Target, an AraC effector-binding domain-containing protein: MHVDIVDFPETLVAALGHHGPEKQTYKTSLKFIQWRKETGVPADKGNTYGIHYADPNKTSPEDFRMDICVSVENEVEENSLGVVNKTIPACRCAVARHTGSREHVTAAEFLVYEWLPDSGEEIGEFPLFFHYVNVGPGVREQDMITDVYLSLK

Starting design, a 69-residue minibinder with three helices: MKKVTLEEIEKVFDEEFEKIKGPHFHSGFFIGNIDKLEELFDYTNVEDLRKAVRQLIKEYKESKKERRR

Modelled complex:
């Protein structure tokens, strides 16, 4: 699997956090969709990210945390759904591309457990995050592209 | 006809997902299929909504079978 080192730019996002069992993230996704519909933002506008604050393999279900994010140009207005602004900091990252189903993004395990130990690099402070490159109507599962970003020191 | 509310959609998911046995769903499924989740907001009755949710769950289970080693 090919790995690139890139400088990820500081990126303003609209974010909705999920805290609790991973199987319940549909509730957070549905709220995020409601927010998009209320604000008139199309599903394919901006870049969609997932920020993973904990390794689900090492975390109890109750402690799982992730943010669903979309990049925005403007501040998020006050809303009843809990969507807020966050910033993904400028950071140096290792990036691996995963093609296909997003149910299990194997590029994440590759970066953390196979690539990083042999790379001579150290993991950075910002959590692992995913760029869901193509979302929206008509994207077939086999054509899904997910880029995994591992922040480095 | 009024479109279903967020609360109605959440309730249907709660009911249908609590019935399933099997491995945990990863968050990527719900983000990666956001277009299918968004379509659910266009339904105007709960019975049709429930059928759509069941179909989505069926597609997820079929996707997992294809990846089995």
């Amino acid at each position: 699997m090919h790995v690139d080192i890139v400088d990820f730019p500081e990126t303003l996002v609209a974010a909705l956090g999920h805290h609790g069992p991973e199987k319940q993230t549909y509730k957070t996704s549905l709220k995020f969709i409601q927010w998009r519909k209320e604000t008139g933002v199309p599903a394919d506008k901006g870049n969609t990210y997932g920020i993973h604050y904990a390794d689900p393999n090492k975390t109890s279900p109750e402690d799982f945390r992730m943010d669903i994010c979309v990049s925005v140009e403007n501040e998020v207005e006050e809303n009843s759904l809990g969507v807020v602004n966050k910033t993904i900091p400028a950071c140096r990252c290792a990036v691996a591309r995963h093609t296909g189903s997003r149910e299990h993004v194997t590029a994440a395990e590759f970066l953390v457990y196979e690539w990083l130990p042999d790379s001579g690099e150290e993991i950075g402070e910002f959590p692992l995050f995913f760029h869901y490159v193509n979302v929206g109507p008509g994207v077939r599962e086999q054509d899904m592209i997910t880029d995994v970003y591992l922040s480095l020191k | 006809m009024k479109k279903v509310t967020l609360e109605e959609i959440e309730k249907v998911f709660d009911e249908e997902f609590e019935k399933i046995k099997g491995p945990h769903f990863h968050s990527g499924f719900f983000i990666g299929n956001i277009d299918k989740l968004e379509e659910l907001f266009d339904y105007t009755n709960v019975e049709d909504l429930r059928k759509a949710v069941r179909q989505l769950i069926k597609e997820y289970k079929e996707s997992k079978k294809e990846r089995r080693r």

The target site combines a helical face bearing Y26, K27, L30 and I33, strands bearing M66, I68 and Y132, and loops around E103 and G136. Binder helix 1 lies along the helical face, helix 2 reaches across to the strands, and helix 3 meets target E103 and E141. All structures and binding outcomes here come from computation, not from experiment. Each variant makes replacements in the current lead, which at first is the starting design.

Problem: Does E59->T strengthen the binder's predicted hold on the target?

Solution: Yes, it strengthens predicted binding, and this variant becomes the current lead. Neither glutamate nor threonine at this helix 3 position keeps a lasting contact with the target, and binder I31 loses touch with target I68. A negative charge is removed, but the contacts do not explain the gain.

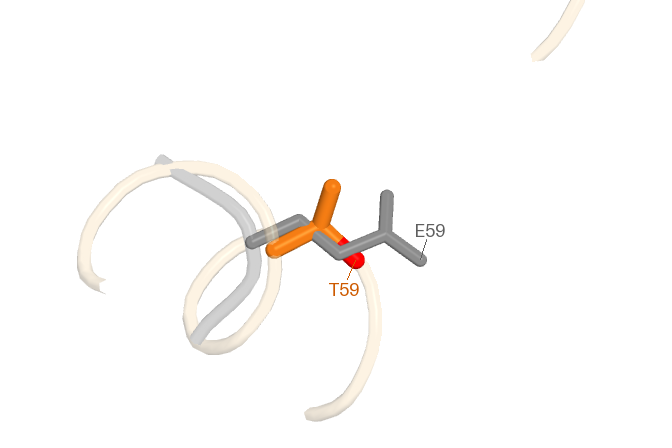
E59->T, with the old side chain gray and the new one orange; target residues, blue in close-ups, are too distant to appear here. These views use one predicted model apiece and draw its polar contacts as dashes; a bond that most other predictions lack is treated as absent in the text.

Problem: What happens to binding if we go with F17->M/I31->L/D35->G?

Solution: It is predicted to improve, and all three replacements are carried forward. In helix 1, M17 rests against target Y26 as phenylalanine does. In helix 2, L31 adds target M66 and I68 to the existing Y132 contact. G35 trades aspartate's contacts with target G136 and P137 for a backbone-to-backbone hydrogen bond with V135, while the backbone of binder G32 bonds to target R102. Helix 2 may be settling closer, though no single replacement can take the credit.

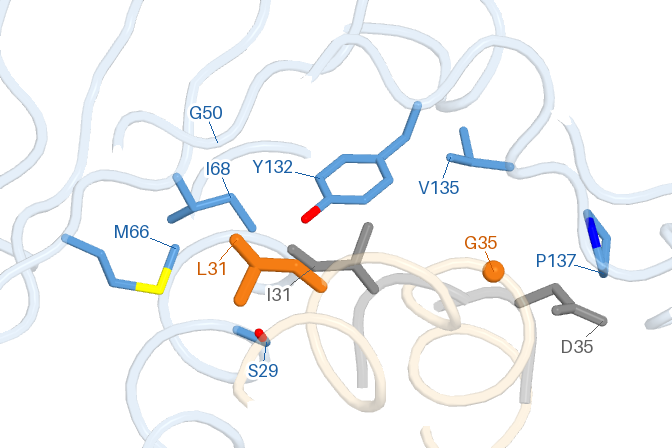
I31->L and D35->G, with target M66, I68, Y132, V135 and P137.

Problem: Does Y60->F favour binding or disfavour it?

Solution: Neither, the prediction suggests, so Y60 stays. This helix 3 tyrosine leans on target E103, which phenylalanine only grazes. The hydroxyl group seems to contribute little.

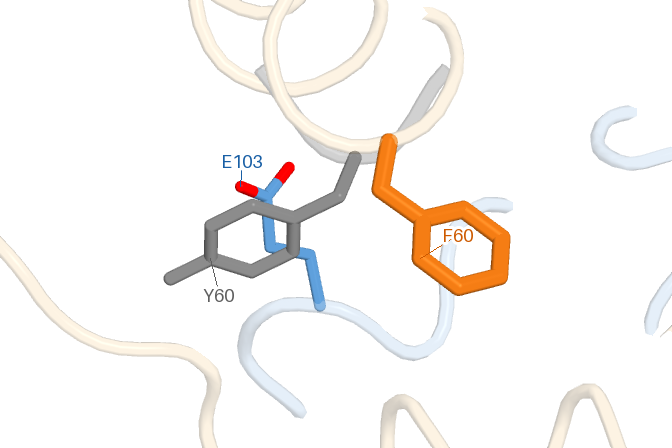
Y60->F beside target E103.

Problem: Would the P23->I variant outcompete the current lead for the target?

Solution: Plausibly not; they are modelled as evenly matched, and P23 stays. The loop proline just brushes target K23, and isoleucine finds no stable partner. A new hydrogen bond from binder H24 to target E22 brings no evident advantage.

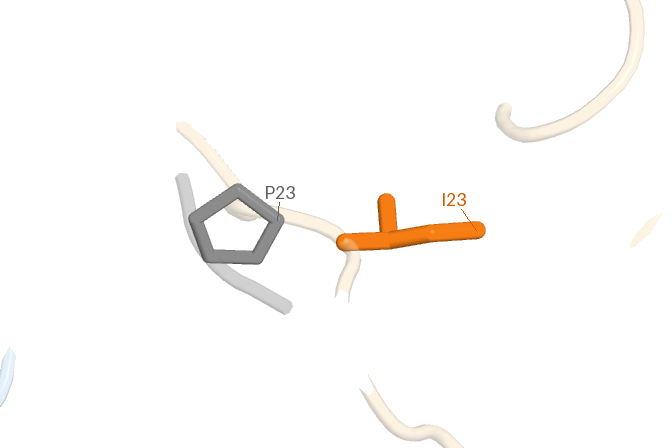
P23->I, with no target residue near enough to show.

Problem: Is binding to the target enhanced by the G28->R variant?

Solution: No, computed binding is essentially unaltered, and the current lead stands. Glycine in helix 2 hardly reaches target R102 and Y132, whereas arginine lies against V105 and F130. There is room for a side chain, but the cost of partly burying a charge may cancel the added packing.

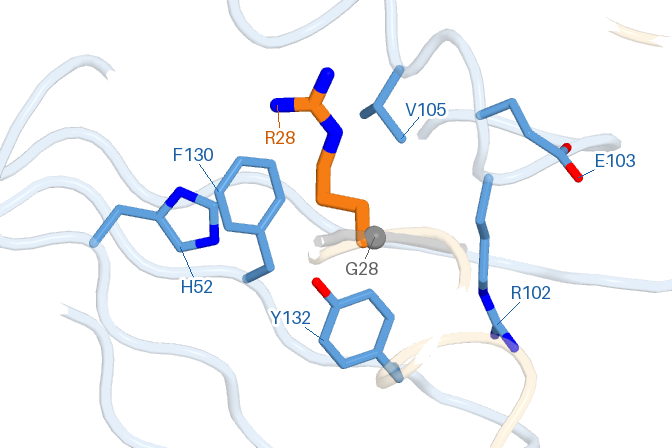
G28->R among target H52, R102, V105, F130 and Y132.

Problem: Does H26->S strengthen how the binder holds onto the target?

Solution: No, predicted binding stays roughly where it was, so H26 remains. The loop histidine sits against target E103, while serine hydrogen-bonds to that residue's backbone. The exchange appears to be an even one.

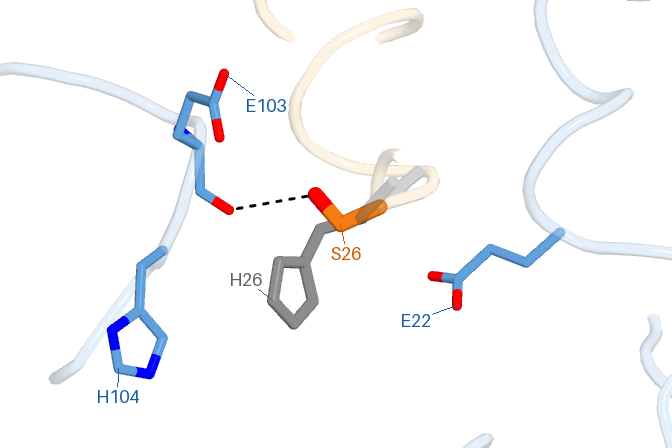
H26->S with target E22, E103 and H104.

Problem: What happens to binding with E10->D/F30->Q/G35->Y?

Solution: Predicted binding gets far weaker, and the variant is dropped. D10 gains a salt bridge to target K27, and Q30 hydrogen-bonds to target T25 and the Y26 backbone, but the aromatic ring covering those residues is gone. Y35 spreads over target A43, V135, G136 and P137 without glycine's backbone bond, and binder L31 loses target I68. Losing the ring or crowding helix 2 could be responsible; the variant does not separate them.

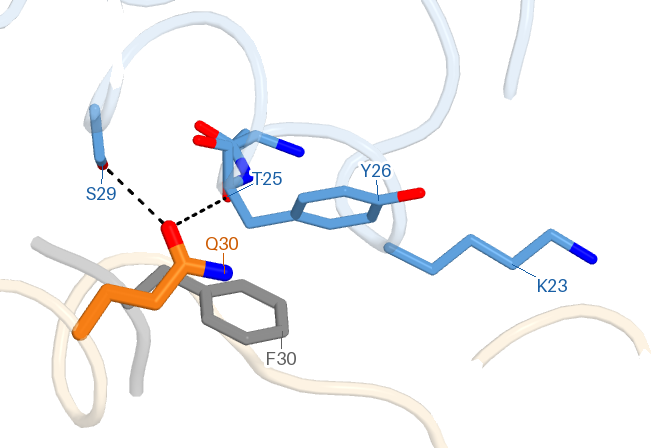
F30->Q with target K23, T25, Y26 and S29.

Problem: Does G28->D/F30->Y/L37->I favour binding or disfavour it?

Solution: It disfavours binding in the model, so none is kept. D28 hydrogen-bonds to target H52 and Y132 amid R102, V105 and F130. Y30 preserves the contacts with target T25 and Y26, and I37 meets target I33. Burying aspartate's charge may cost more than its bonds repay, although the other replacements could also be at fault.

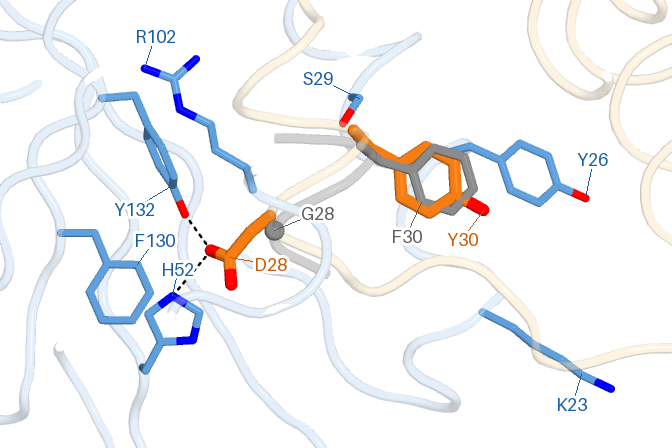
F30->Y and G28->D, with target Y26, H52, R102, F130 and Y132.

Problem: Would the L6->W/D14->E/E38->Q variant outcompete the current lead?

Solution: No, it would be expected to lose, and it is set aside. W6 retains target K31 and Q34 but gives up leucine's hydrophobic contact with L30. E14, despite keeping the charge, loses the hydrogen bond to target Y26 and the salt bridge to K27. Neutral Q38 still meets target I33 but forfeits a salt bridge to R36. Any of these losses could matter.

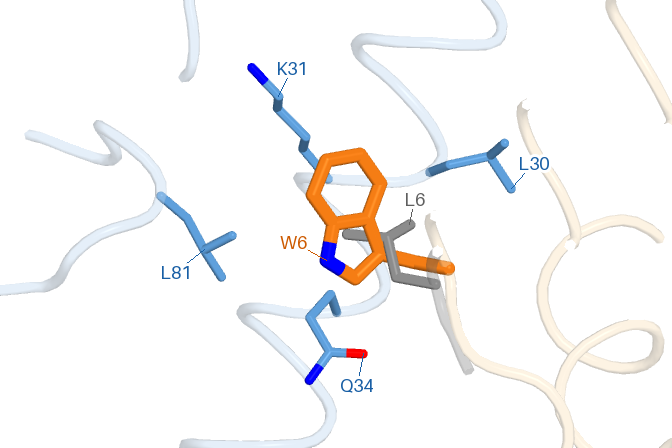
L6->W with target L30, K31, Q34 and L81.

Problem: Is binding enhanced by the F13->L variant?

Solution: No, it is predicted to be essentially unaltered, and F13 stays. Leucine in helix 1 keeps the contact with target Y26 and adds L30, while binder L6 slips from target K31 and binder F30 from target T25. Either hydrophobic side chain seems adequate.

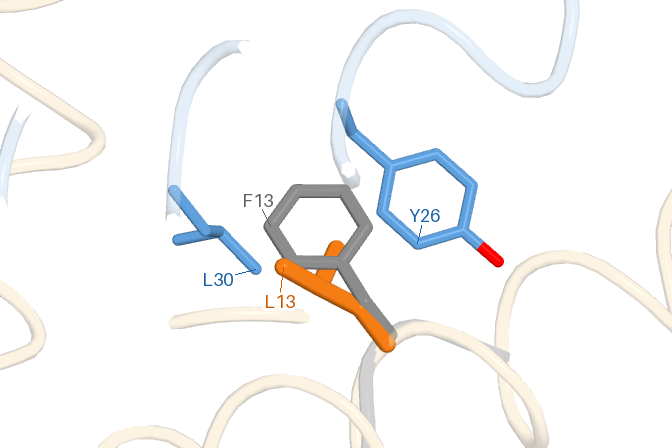
F13->L beside target Y26 and L30.

Problem: Does N33->M strengthen the binder's grip?

Solution: No, modelled binding stays about level, so N33 remains. Methionine in helix 2 settles against target M144, which asparagine only skims. The pairing is chemically sensible, but perhaps too peripheral to help.

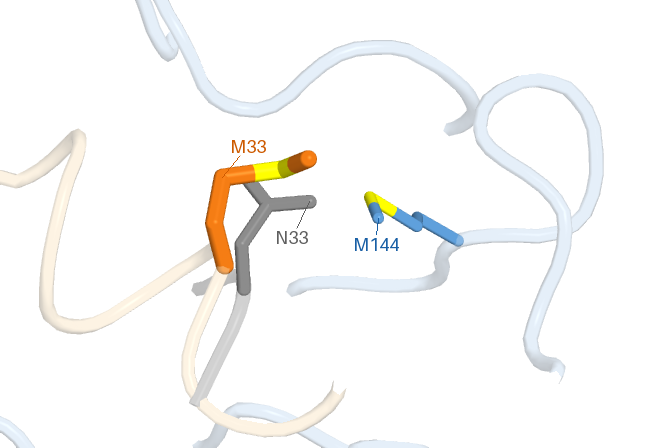
N33->M beside target M144.

Problem: What happens to binding if we go with D14->V?

Solution: Computed binding gets weaker, so D14 is retained. Aspartate hydrogen-bonds to target Y26 and forms a salt bridge with K27; valine can do neither and scarcely reaches them. Because this replacement comes alone, it is good evidence that these polar contacts help anchor helix 1.

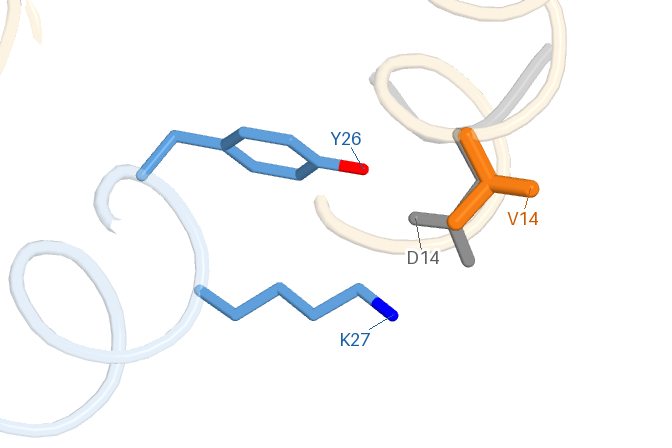
D14->V beside target Y26 and K27.

Problem: Does K64->Y favour binding or disfavour it?

Solution: Neither, as far as the prediction goes, and K64 stays. The helix 3 lysine makes only glancing contact with target E103, and tyrosine makes nothing lasting, so the ring apparently has no surface to cover.

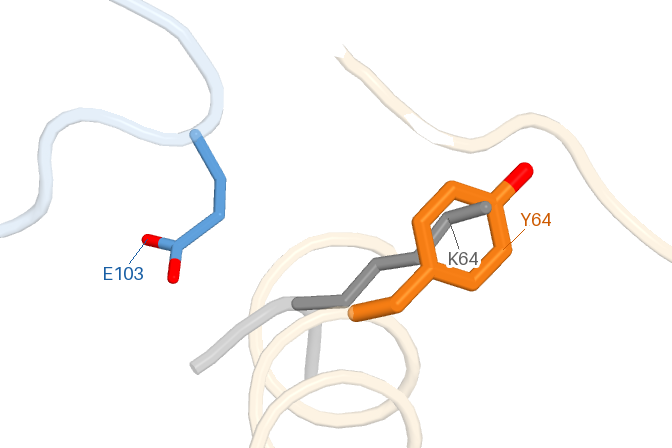
K64->Y with target E103.

Problem: Would the G28->S variant outcompete the current lead for the target?

Solution: Yes, it is predicted to, and it becomes the current lead. Where glycine makes only faint contact, serine nestles against target F130 and Y132 and hydrogen-bonds to the R102 backbone. Binder F29 also gains a backbone-to-backbone bond with target R102, and binder S63 bonds to target S101. A small, neutral, polar side chain plausibly fills this pocket without the burial cost of arginine or aspartate.

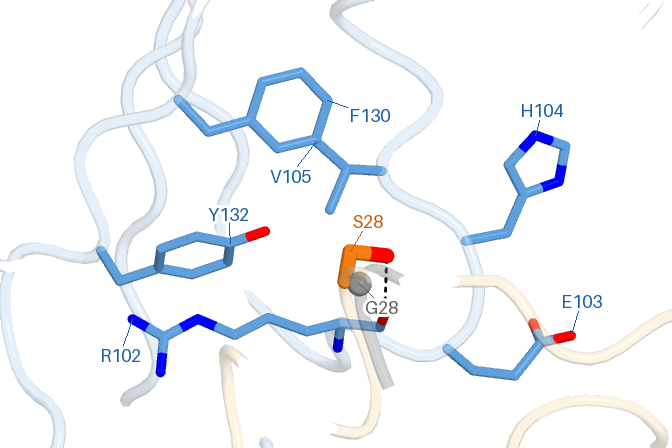
G28->S among target R102, V105, F130 and Y132.

Problem: Is binding enhanced by the E10->L/L31->I/K36->V variant?

Solution: No, modelled binding is much the same, and none is adopted. L10 makes fuller contact with target K27 and L30. I31 keeps target I68 and Y132 while exchanging T48 for M66, and V36 loses lysine's hydrogen bond to the target V139 backbone. Gains and losses may cancel, or each may be small.

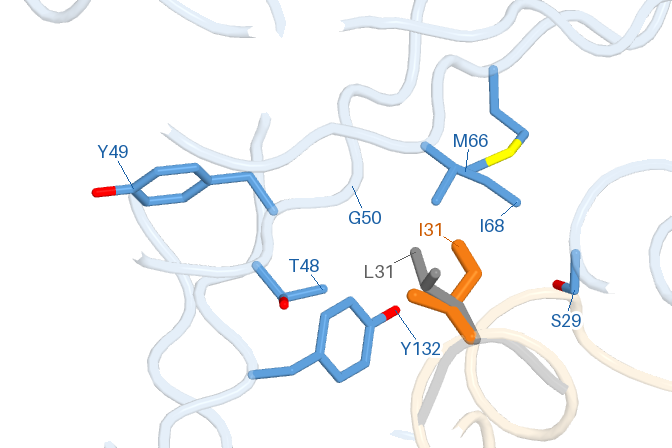
L31->I among target T48, M66, I68 and Y132.

Problem: With S28 now in the binder, does P23->I strengthen its hold?

Solution: No, predicted binding again stays roughly where it was, and P23 remains. Neither residue engages the target consistently. Binder H24 again bonds to target E22, while binder K36 loses its bond to target V139. Position 23 seems to have little influence in either setting.

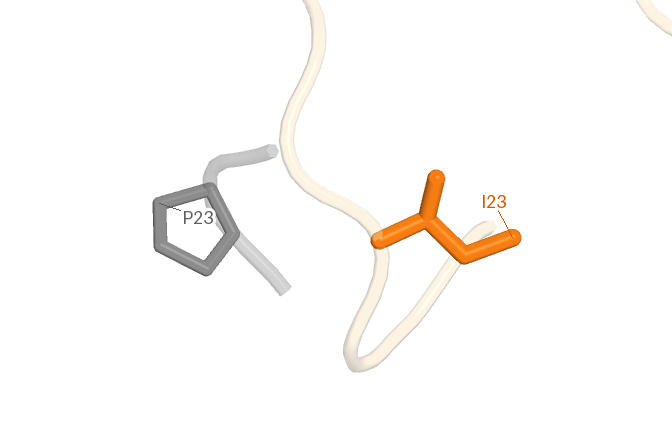
P23->I, with the old binder laid onto the new pose and no target residue near enough to show.

Problem: What happens to binding with S28->I/I34->Y/Y60->N?

Solution: It is predicted to get much weaker, and the variant is discarded. I28 contacts target H52, R102, V105 and F130 but loses serine's hydrogen bond, and binder F29 loses its backbone bond to target R102 too. New hydrogen bonds from Y34 to target R36 and from N60 to target E103 do not compensate. Branched isoleucine may disturb the fit against the loop, though its effect is not isolated.

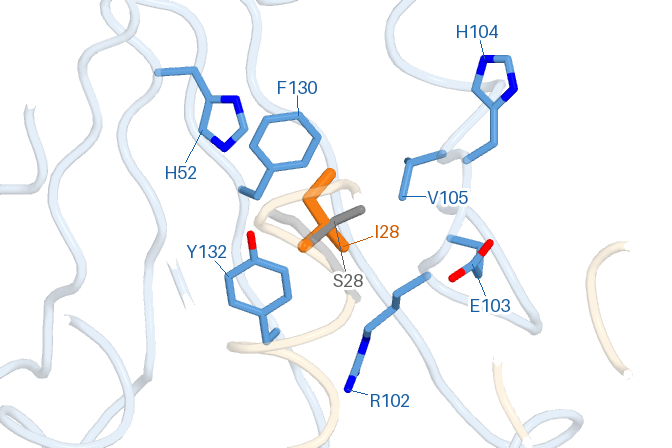
S28->I among target H52, R102, V105, F130 and Y132.

Problem: Does G35->A favour binding or disfavour it?

Solution: Neither, it seems from the model, so G35 stays. Alanine gives up the backbone bond to target V135 but touches G136 and P137. A methyl group is apparently tolerated, which suggests that this bond is not indispensable.

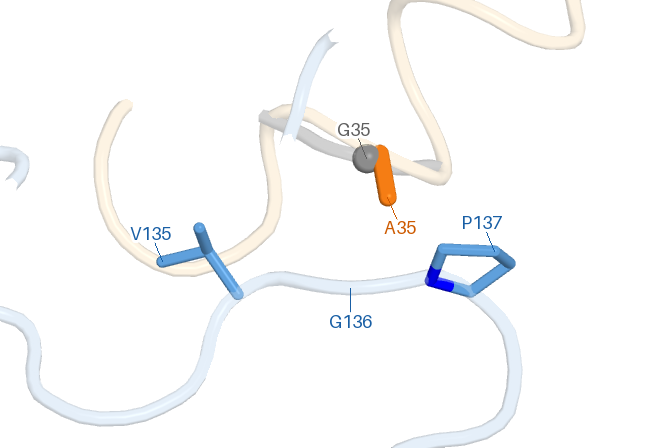
G35->A beside target V135, G136 and P137.

Problem: Would the S63->L variant outcompete the current lead?

Solution: Plausibly not; their predicted binding is evenly matched, and S63 stays. Serine in helix 3 hydrogen-bonds to target S101 and E141, whereas leucine simply rests against them, and both touch E103. Added packing, perhaps with a new salt bridge from binder K36 to target E141, may offset the lost bonds.

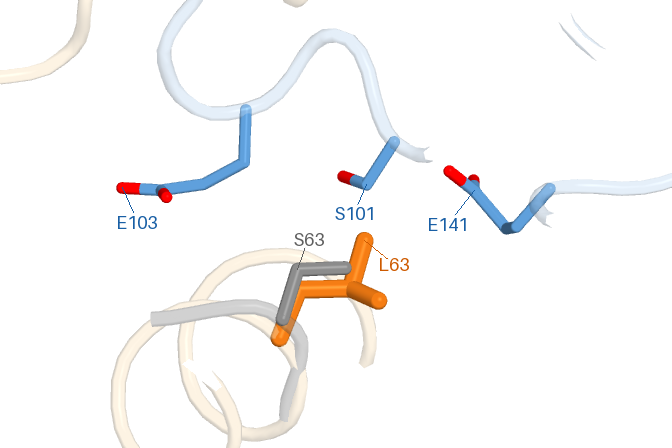
S63->L with target S101, E103 and E141.

The best design overall carries F17->M/G28->S/I31->L/D35->G/E59->T. It is predicted to bind far better than the starting design, and its interface is modelled with confidence.

Final sequence: MKKVTLEEIEKVFDEEMEKIKGPHFHSSFFLGNIGKLEELFDYTNVEDLRKAVRQLIKTYKESKKERRR

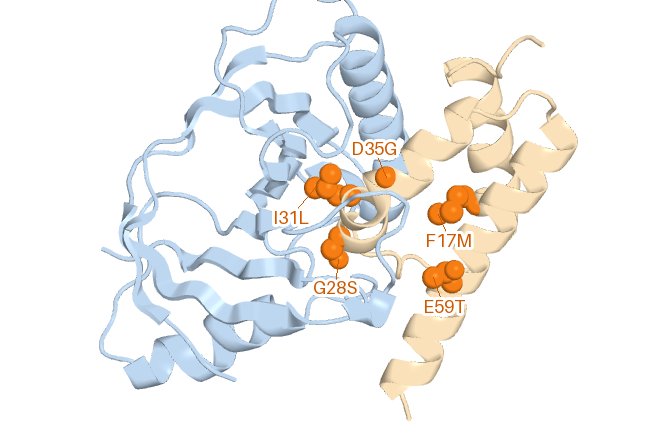
The whole final complex, with the target pale blue, the binder pale orange and the side chains that differ from the start as orange spheres.

For this target, the predictions favour a binder whose helix 2 fits closely against the strands and loops. Serine does best among the residues tried at binder position 28, bonding to the target R102 backbone beside F130 and Y132. Binder position 31 suits an aliphatic side chain such as leucine against target I68 and Y132, and position 35 suits glycine or alanine beside the target V135 loop. Binder F30 covers target T25 and Y26, and both variants that replace it fare worse, although each includes other changes.

Along the target's helical face, the predictions favour aspartate at binder position 14, paired with target Y26 and K27. Hydrophobic binder residues L6, I9, F13, M17, I34 and F41 cover target Y26, L30 and I33. Threonine is preferred to glutamate at binder position 59 for reasons that remain unclear, while the single replacements at 13, 23, 26, 33, 60, 63 and 64 make little difference.

The predictions argue most directly against losing the polar contacts of binder D14. Less certainly, since they appear only in combinations, aspartate or isoleucine at 28, glutamine at 30 and bulky rings at 6, 34 or 35 are best avoided. Extra contacts alone often bring no predicted gain, so the favoured side chains are those that fit the available space while preserving the surrounding hydrogen bonds and hydrophobic cover.